# Designing a nanobody against a Brevundimonas DUF5076 protein

The target is a DUF5076 domain-containing protein from Brevundimonas.

Target sequence: MTAAALPIPEEITADGESVTELARVWWNGDVPAMVIRPALRDPALMGGVLAELAWNFSRAYAGSHGLDQEQALQGIVQGWQDAHRRAEGLKGTPLMPSVSVAKISGE

Starting nanobody, numbered sequentially along the chain: QVQLQESGGGLVQPGGSLRLSCAASGSNIKNYNVGWYRQPPGKQREWVATIDTGGGTKYADSVKGRFAISRDNAKNTVYLQMNDLKPEDTAVYYCNAISIYSESWGQGTQVTVSS

Predicted structure:
């Protein structure tokens, strides 16, 4: 497997040192694998990041897959709701995504 | 996207044994909790046994000590060993694989316990 890492946008590689990578996520068969860095002190701010990710994916689906953008967003929202519903039925059962937590260095 | 196919059902006398197999394809069974359910004639589907992704098992009271669920992730298969079978175990047996991303059912395999 030789899939290249997604590039870092040039707009954020400037001399300011306020940039931190929050997550790397891969689809590994039928589950994700991820490395996360919980650098945002307020979890609600992370909630905002997740919402923007959903909106950006919905636009990308419209551009690359020919889906209606609103339908794509509703599909993402439905997937979120279904996952939470299923998680309730699985409580007490280990969820087995591959997760690593990156160090918040120098802080 | 996991597809499940049950096998191993059949006709058996009371006191006999059968081993059911639930073969998975299209995905790795290791990522799923797998359960066996059964539907007796004219009755609702009922839970029989579950094996989780960590290998933990649970059983319905009616089958404890007689049935054993196991998984072989290398063969992408889950088994139900059924011992000391009784006429009331007669049913179509279904396997079910569930994660937070999906749920799949097999087509069922008939088990008939009759003298």
């Amino acid at each position: 497997m030789t899939a290249a890492a997604l590039p870092i946008p040039e707009e954020i590689t400037a001399d300011g040192e306020s940039v931190t990578e929050l997550a790397r996520v891969w689809w590994n068969g039928d589950v994700p694998a991820m490395v996360i860095r919980p650098a945002l002190r307020d979890p609600a701010l992370m909630g905002g990041v997740l919402a923007e990710l959903a909106w950006n994916f919905s636009r990308a689906y419209a551009g690359s897959h020919g889906l209606d953008q609103e339908q794509a967003l509703q599909g993402i929202v439905q997937g979120w709701q279904d996952a939470h519903r299923r998680a309730e039925g699985l409580k007490g059962t280990p969820l087995m995504p591959s997760v690593s937590v990156a160090k918040i260095s120098g802080e | 996207q996991v597809q499940l196919q049950e096998s191993g059902g059949g006709l058996v006398q009371p006191g006999g044994s059968l081993r059911l197999s639930c073969a998975a394809s299209g995905s790795n069974i290791k990522n799923y909790n797998v359960g066996w359910y059964r539907q007796p004639p004219g009755k609702q589907r009922e839970w029989v046994a579950t094996i989780d992704t960590g290998g933990g098992t649970k059983y319905a009271d009616s089958v404890k000590g007689r049935f054993a669920i196991s998984r072989d992730n290398a063969k992408n298969t889950v088994y139900l060993q059924m011992n000391d079978l009784k006429p009331e175990d007669t049913a179509v047996y279904y396997c079910n694989a569930i994660s937070i991303y999906s749920e799949s059912w097999g087509q069922g395999t008939q088990v008939t316990v009759s003298s």

Every structure and binding outcome described here is a computational prediction, not a measurement.

## The CDR3 and CDR1 loops

What does Y101P do to the starting design?

Prediction: Binding is impaired. The nanobody's Tyr101, in CDR3, rests against the target's Trp27 and Pro32 and makes a backbone hydrogen bond with its Arg86. Proline removes the aromatic ring and the backbone NH, and it restricts how the loop can bend. Any of these could matter, but the model cannot place this variant reliably, so its new contacts are unknown.

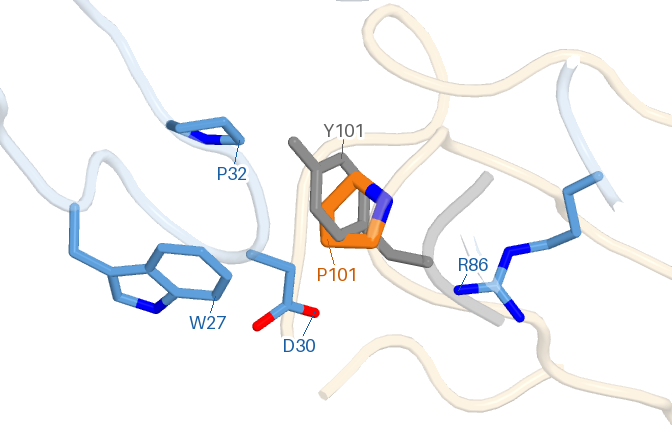
Y101P near the target's Trp27, Pro32 and Arg86, with the old side chain in gray, the new one in orange and target residues in blue. In every panel, a dashed line is a polar contact in that particular model; the text follows the consensus of the predictions, so the two can differ.

How does the starting design respond to N28R/I100S?

Prediction: The variant is less likely to bind, by the model. The nanobody's Asn28, in CDR1, has no stable contact to lose. Its Ile100, however, lies against Ala83 and Ala87 on a target helix and against Leu95 in the following loop. A small, polar serine would cover that nonpolar surface poorly. This is a plausible cause, though the mutations come together and no dependable binding pose emerges.

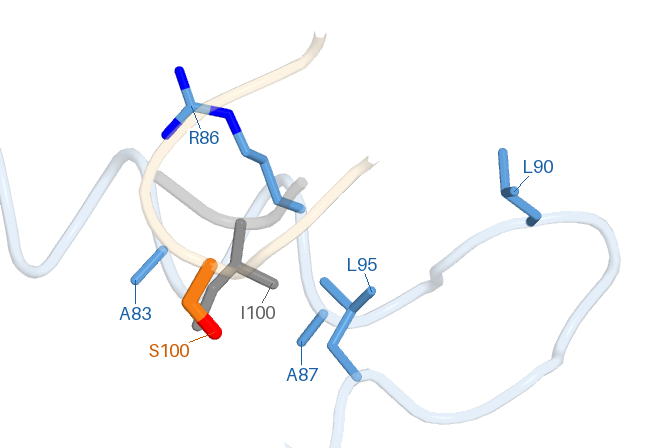
I100S beside the target's Ala83, Arg86, Ala87 and Leu95.

What happens with S27H/D52I/Y101R?

Prediction: Affinity is expected to fall below that of the starting design. The nanobody's Ser27 hydrogen bonds to the target's Asp30, while its Asp52, in CDR2, only grazes Thr93 and Pro94. Histidine may not reproduce the serine's geometry, and arginine replaces the ring at 101 with a flexible, charged chain. The variant's position on the target is too uncertain to single out a cause.

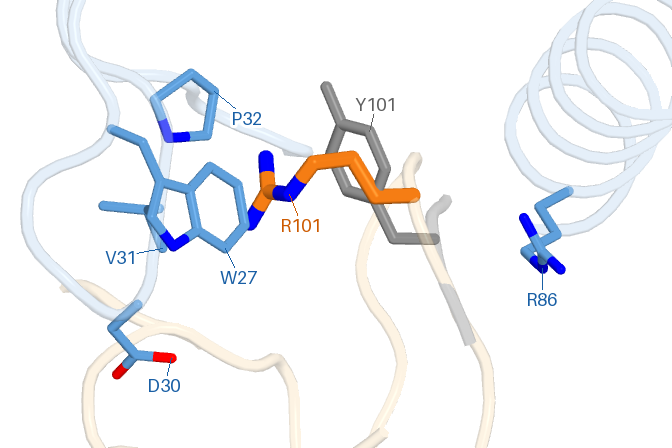
Y101R with the target's Trp27, Asp30, Pro32 and Arg86.

How does S27L/N31R/S99L compare with the starting design?

Prediction: These mutations impair binding. A leucine side chain cannot make the hydrogen bond that Ser27 offers the target's Asp30. The other two mutations add bulk where the nanobody's Asn31 meets the target's Val31 and where Ser99 brushes Arg86 and Leu90. A lost bond or crowding could be responsible, but the model settles on no clear arrangement.

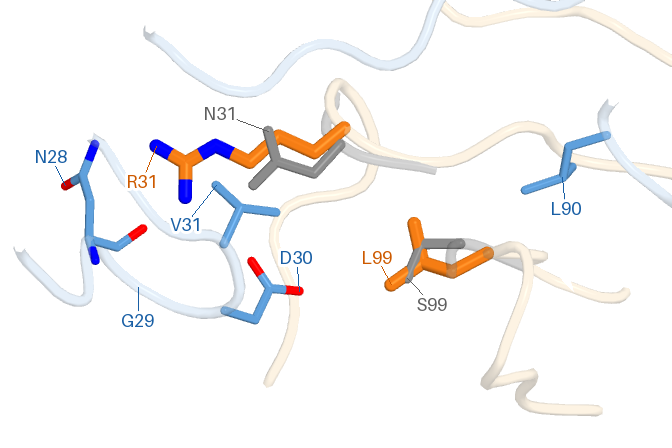
N31R and S99L, with the variant laid onto the earlier design's pose, near the target's Asp30, Val31 and Leu90.

What is the effect of N33D/Y101L?

Prediction: By the model, binding becomes less likely than for the starting design. The nanobody's Asn33, in CDR1, sits against the target's Leu90, and aspartate would put a charge beside that nonpolar side chain. Leucine keeps position 101 hydrophobic but lacks a flat ring for the target's Trp27 and Pro32. Without a trustworthy pose, both explanations remain guesses.

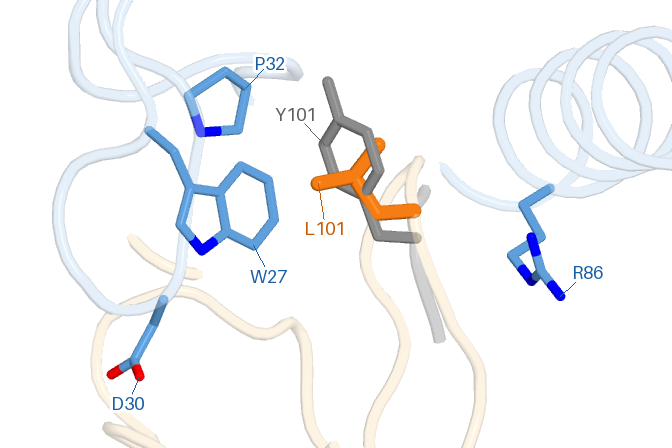
Y101L next to the target's Trp27, Pro32 and Arg86.

Where does N28R/K30R/Y101F leave the design?

Prediction: Affinity falls relative to the start. Neither Asn28 nor Lys30 of the nanobody holds a steady contact with the target, and phenylalanine removes only the hydroxyl of Tyr101. These look like mild changes at the interface, yet the model loses confidence in where the nanobody sits. The original contacts do not explain why.

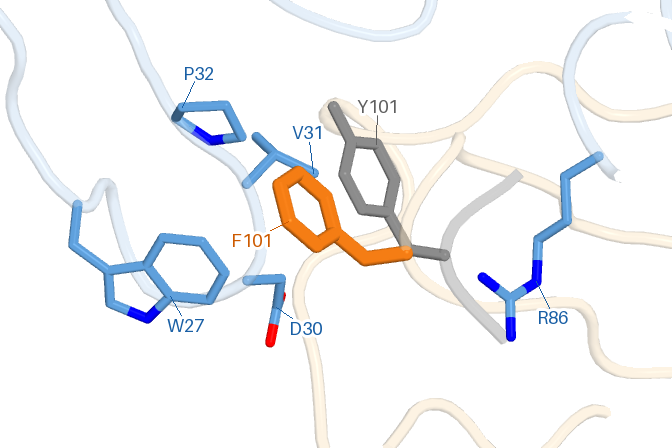
Y101F among the target's Trp27, Val31, Pro32 and Arg86.

## Around the target's Arg86, Leu90 and Lys91

What does the single mutation S99N do?

Prediction: Affinity rises, and this variant becomes the best design so far. Ser99, in CDR3, makes only glancing contact with the target's Arg86 and Leu90, and asparagine is similarly light against Val31, Arg86 and Leu95. Elsewhere, the nanobody's Asn28 gains a backbone hydrogen bond to the target's Asp30, while Tyr32 loses its bond to the same residue. The contacts offer no clear reason for the gain, which may come from a change in loop shape.

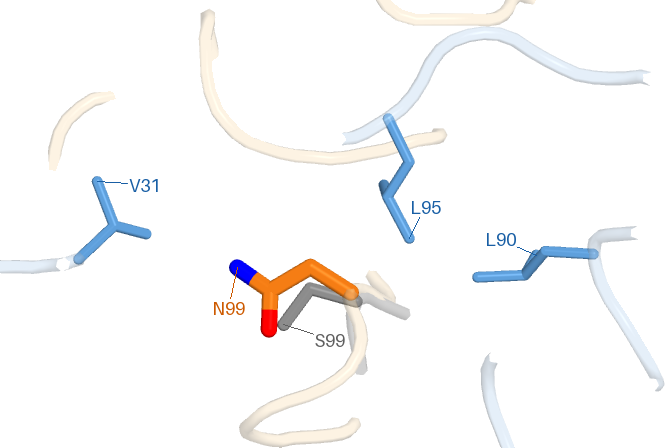
S99N with the target's Val31, Leu90 and Leu95.

What follows when N33E/I98L is added to the S99N design?

Prediction: The pair is expected to enhance affinity, and it is carried forward. In the S99N design, Asn33 leans on the target's Leu95. Glu33 instead lies against Leu90 and Lys91 and hydrogen bonds to the backbone of Lys91 and Gly92. Its long side chain ends in a carboxylate, a natural partner for exposed backbone NH groups in a loop. In CDR3, Ile98 touches only Leu90, whereas Leu98 also reaches Arg86 and Gly89.

The nanobody shifts as well. Its framework Trp47 and CDR2 Thr50 now press against the target's Lys91, and its Lys58 hydrogen bonds to that residue's backbone, although the bond from Asn28 to Asp30 disappears. The new grip around Lys91 probably helps, but this variant cannot divide the credit between the mutations.

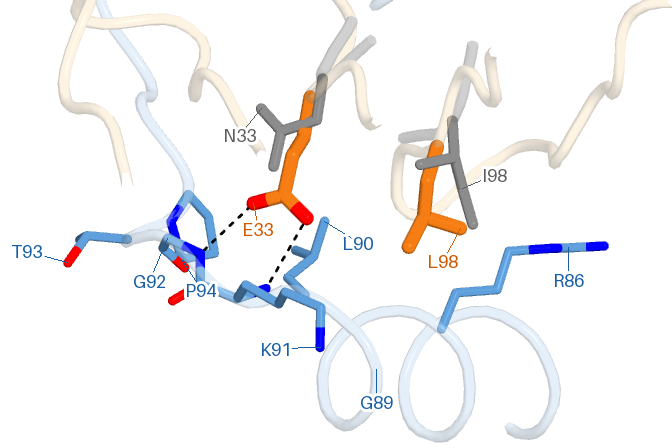
N33E and I98L along the target's Arg86, Gly89, Leu90, Lys91 and Gly92.

How does L98F fare against the best design so far?

Prediction: It is less likely to bind, by the model, so leucine stays. Phe98 meets the same target residues as Leu98, namely Arg86, Gly89 and Leu90, so the contacts alone do not account for the decline. A rigid ring may simply fit the end of this helix less comfortably.

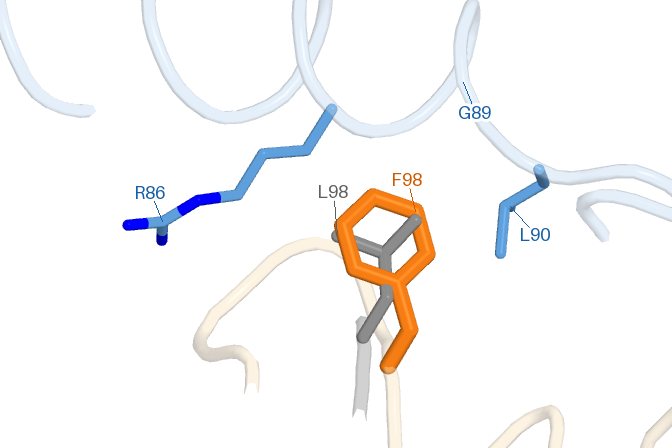
L98F against the target's Arg86, Gly89 and Leu90.

## CDR2, CDR3 and the target's Pro94 to Pro97

What does T53Y change?

Prediction: Affinity stays about the same, and the mutation is not kept. Thr53, in CDR2, rests on the target's Leu95, and the larger tyrosine extends over Met96 and Pro97 too. An aromatic ring is a reasonable match for this nonpolar stretch, but wider contact alone brings no clear predicted benefit.

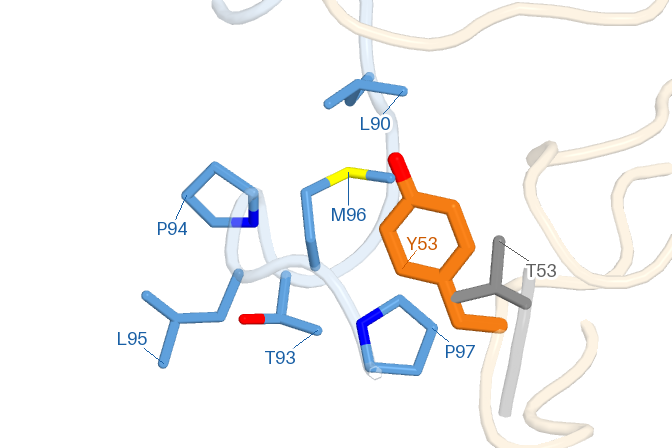
T53Y beside the target's Leu95, Met96 and Pro97.

And what about the combination T53Y/I100W/S102F?

Prediction: Together these improve binding, giving a new best design so far. Tyr53 again covers the target's Leu95, Met96 and Pro97. Trp100 keeps the contacts Ile100 has with Ala83 and Ala87, along with the backbone hydrogen bond to Arg86. It adds His84, Pro94 and Met96, plus a hydrogen bond to the backbone of Pro94. Tryptophan has the breadth to span helix and loop, and a ring NH that can donate to a carbonyl.

Phe102 settles against the target's Asp30, where Ser102 only skims Arg86. Since T53Y alone is neutral, the gain probably involves the CDR3 mutations, though their separate shares and any cooperation with Tyr53 are unknown.

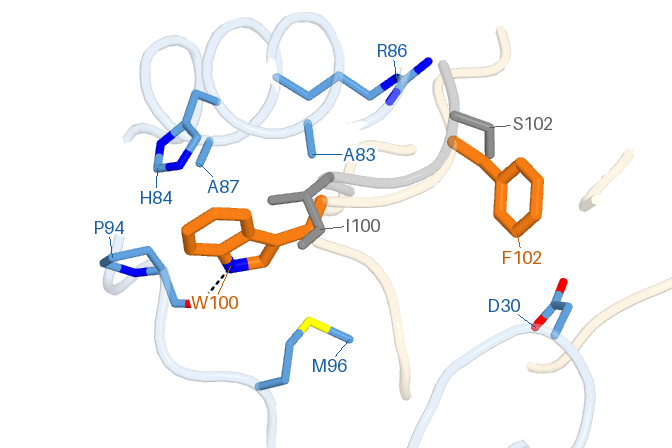
I100W and S102F with the target's Asp30, Ala83, His84, Ala87, Pro94 and Met96.

How does this design respond to T50S/Y101R/F102W?

Prediction: Affinity falls sharply. Ser50 still touches the target's Lys91, as Thr50 does. Arg101 lies against Trp27 instead of Pro32, and Trp102 gives up the contact with Asp30 for a faint one with Arg86. The CDR3 mutations thus disturb more of the interface and are the likelier causes, but neither is tested alone.

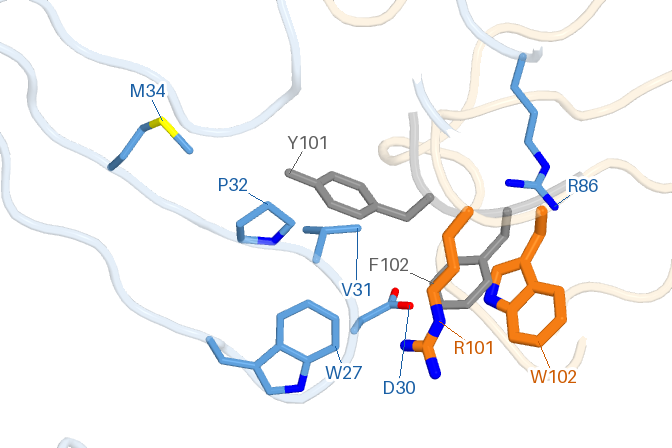
Y101R and F102W near the target's Trp27, Asp30, Pro32 and Arg86.

## The target's helix and the segments around it

What does E33Y/L98R/W100I do to the best design so far?

Prediction: The variant is far less likely to bind, by the model. Tyr33 keeps the contacts with the target's Leu90 and Lys91, including the bond to the Lys91 backbone, but loses the bond to Gly92. Arg98 holds only Leu90, and its charge may be unwelcome near the target's Arg86. Ile100 retreats to Ala83 and Ala87 and makes neither of the hydrogen bonds seen with tryptophan. The nanobody's Lys58 also lets go of Lys91. With losses so widespread, no one mutation can be blamed.

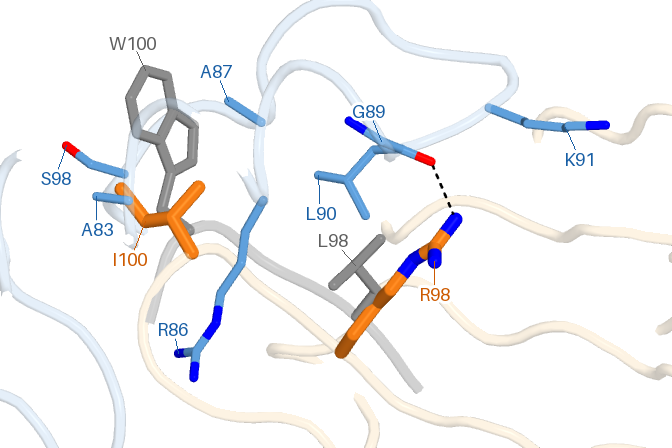
W100I and L98R with the target's Ala83, Arg86, Ala87 and Leu90.

What happens with E33N alone, a return to the starting residue?

Prediction: The reversal is expected to reduce affinity, so Glu33 stays. Asn33 still touches the target's Leu90, but it hydrogen bonds to Thr93 instead of the Lys91 and Gly92 backbone. The nanobody's Trp47 and Thr50 lose contact with Lys91, and Lys58 loses its hydrogen bond there. New contacts from Tyr53 to Thr93 and from Trp100 to Leu90 evidently do not compensate. This single mutation suggests that glutamate's reach and charge help organize the whole patch around Lys91.

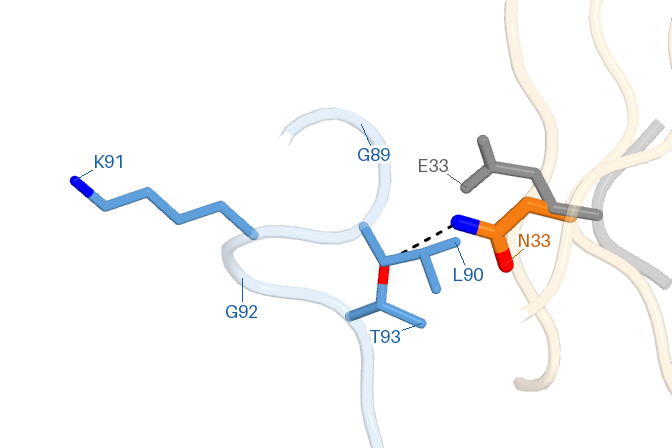
E33N at the target's Leu90, Lys91, Gly92 and Thr93.

How does N31V/L98V compare with the best design so far?

Prediction: Binding is severely impaired. The nanobody's new Val31 meets the target's Val31, just as Asn31 does. The shorter Val98 keeps Arg86 and picks up Leu95, but loses Gly89 and Leu90. The target's Asp30 gains a backbone hydrogen bond with the nanobody's Val2 and a contact with Tyr32. Poorer coverage of the helix end may explain the drop, though N31V could contribute too.

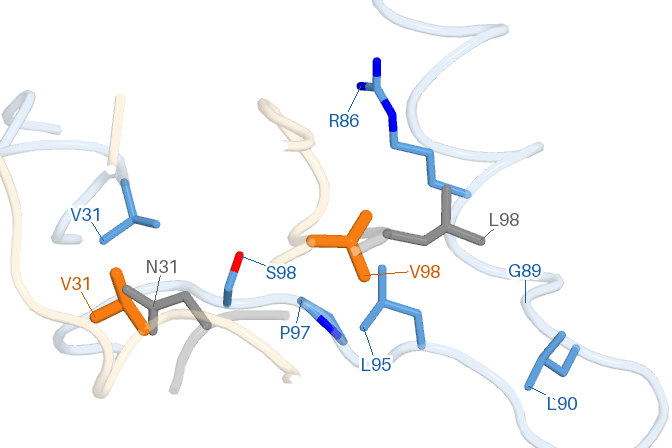
L98V and N31V among the target's Val31, Arg86, Gly89, Leu90 and Leu95.

What does Y101F do by itself to the best design so far?

Prediction: Affinity falls, and tyrosine is retained. Phe101 keeps the contact with the target's Pro32 and adds Trp27 and a backbone hydrogen bond to Arg86, while the nanobody's Tyr32 comes to rest against Asp30. These additions do not explain a decline. The model prefers the hydroxyl, although no specific bond accounts for that preference.

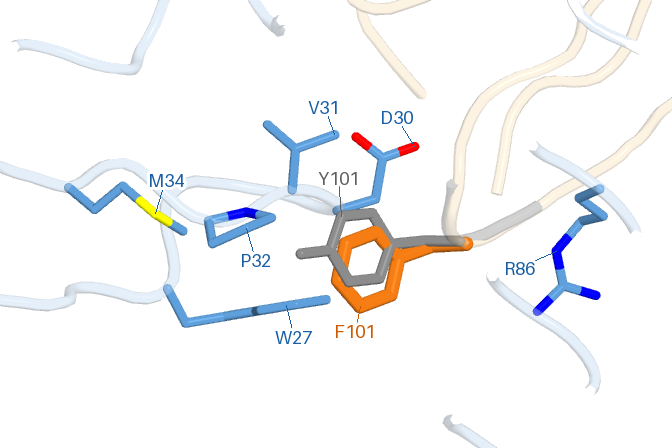
Y101F with the target's Trp27, Asp30, Pro32 and Arg86.

## What the target wants from a binder

The best design overall carries N33E/T53Y/I98L/S99N/I100W/S102F. Its predicted affinity is far above that of the starting nanobody, and its interface is modelled with confidence.

Final sequence: QVQLQESGGGLVQPGGSLRLSCAASGSNIKNYEVGWYRQPPGKQREWVATIDYGGGTKYADSVKGRFAISRDNAKNTVYLQMNDLKPEDTAVYYCNALNWYFESWGQGTQVTVSS

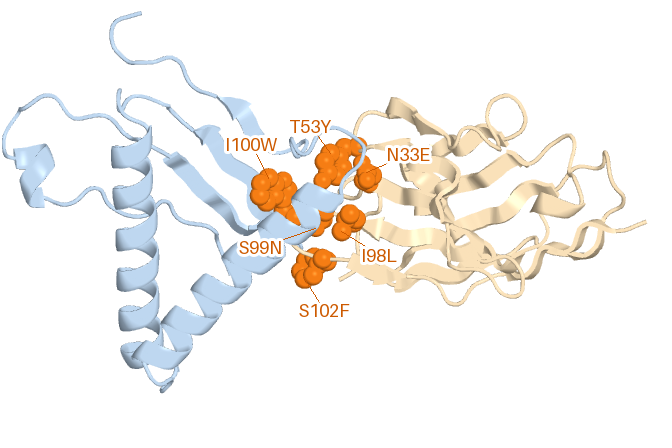
The final complex, with the target in pale blue, the nanobody in pale orange and side chains that differ from the start as orange spheres.

At the target's Leu90 to Gly92 loop, the predictions favor glutamate at nanobody position 33, bonding to the backbone while Trp47, Thr50 and Lys58 gather around Lys91. Along the helix, they favor leucine at 98, a medium-sized nonpolar side chain covering Arg86, Gly89 and Leu90. They also favor asparagine over serine at 99, which ends up against the target's Met96.

The favored design uses aromatic side chains for much of the rest. Trp100 bridges the helix and Pro94, and Phe102 meets Asp30, though their benefit is seen only in combination. Tyr101 rests on Pro32, and Tyr53 covers Leu95 to Pro97 but is neutral alone. In CDR1, Ser27 and Tyr32 hydrogen bond to the target's Asp30, and Asn31 touches its Val31.

The predictions argue against asparagine at 33, phenylalanine at 98 and replacing Tyr101, even with phenylalanine. More tentatively, because the evidence comes from combined mutations, they disfavor arginine or valine at 98 and smaller residues at 100. Extra contacts alone are a poor guide, since a variant can touch more of this target with no gain in predicted affinity.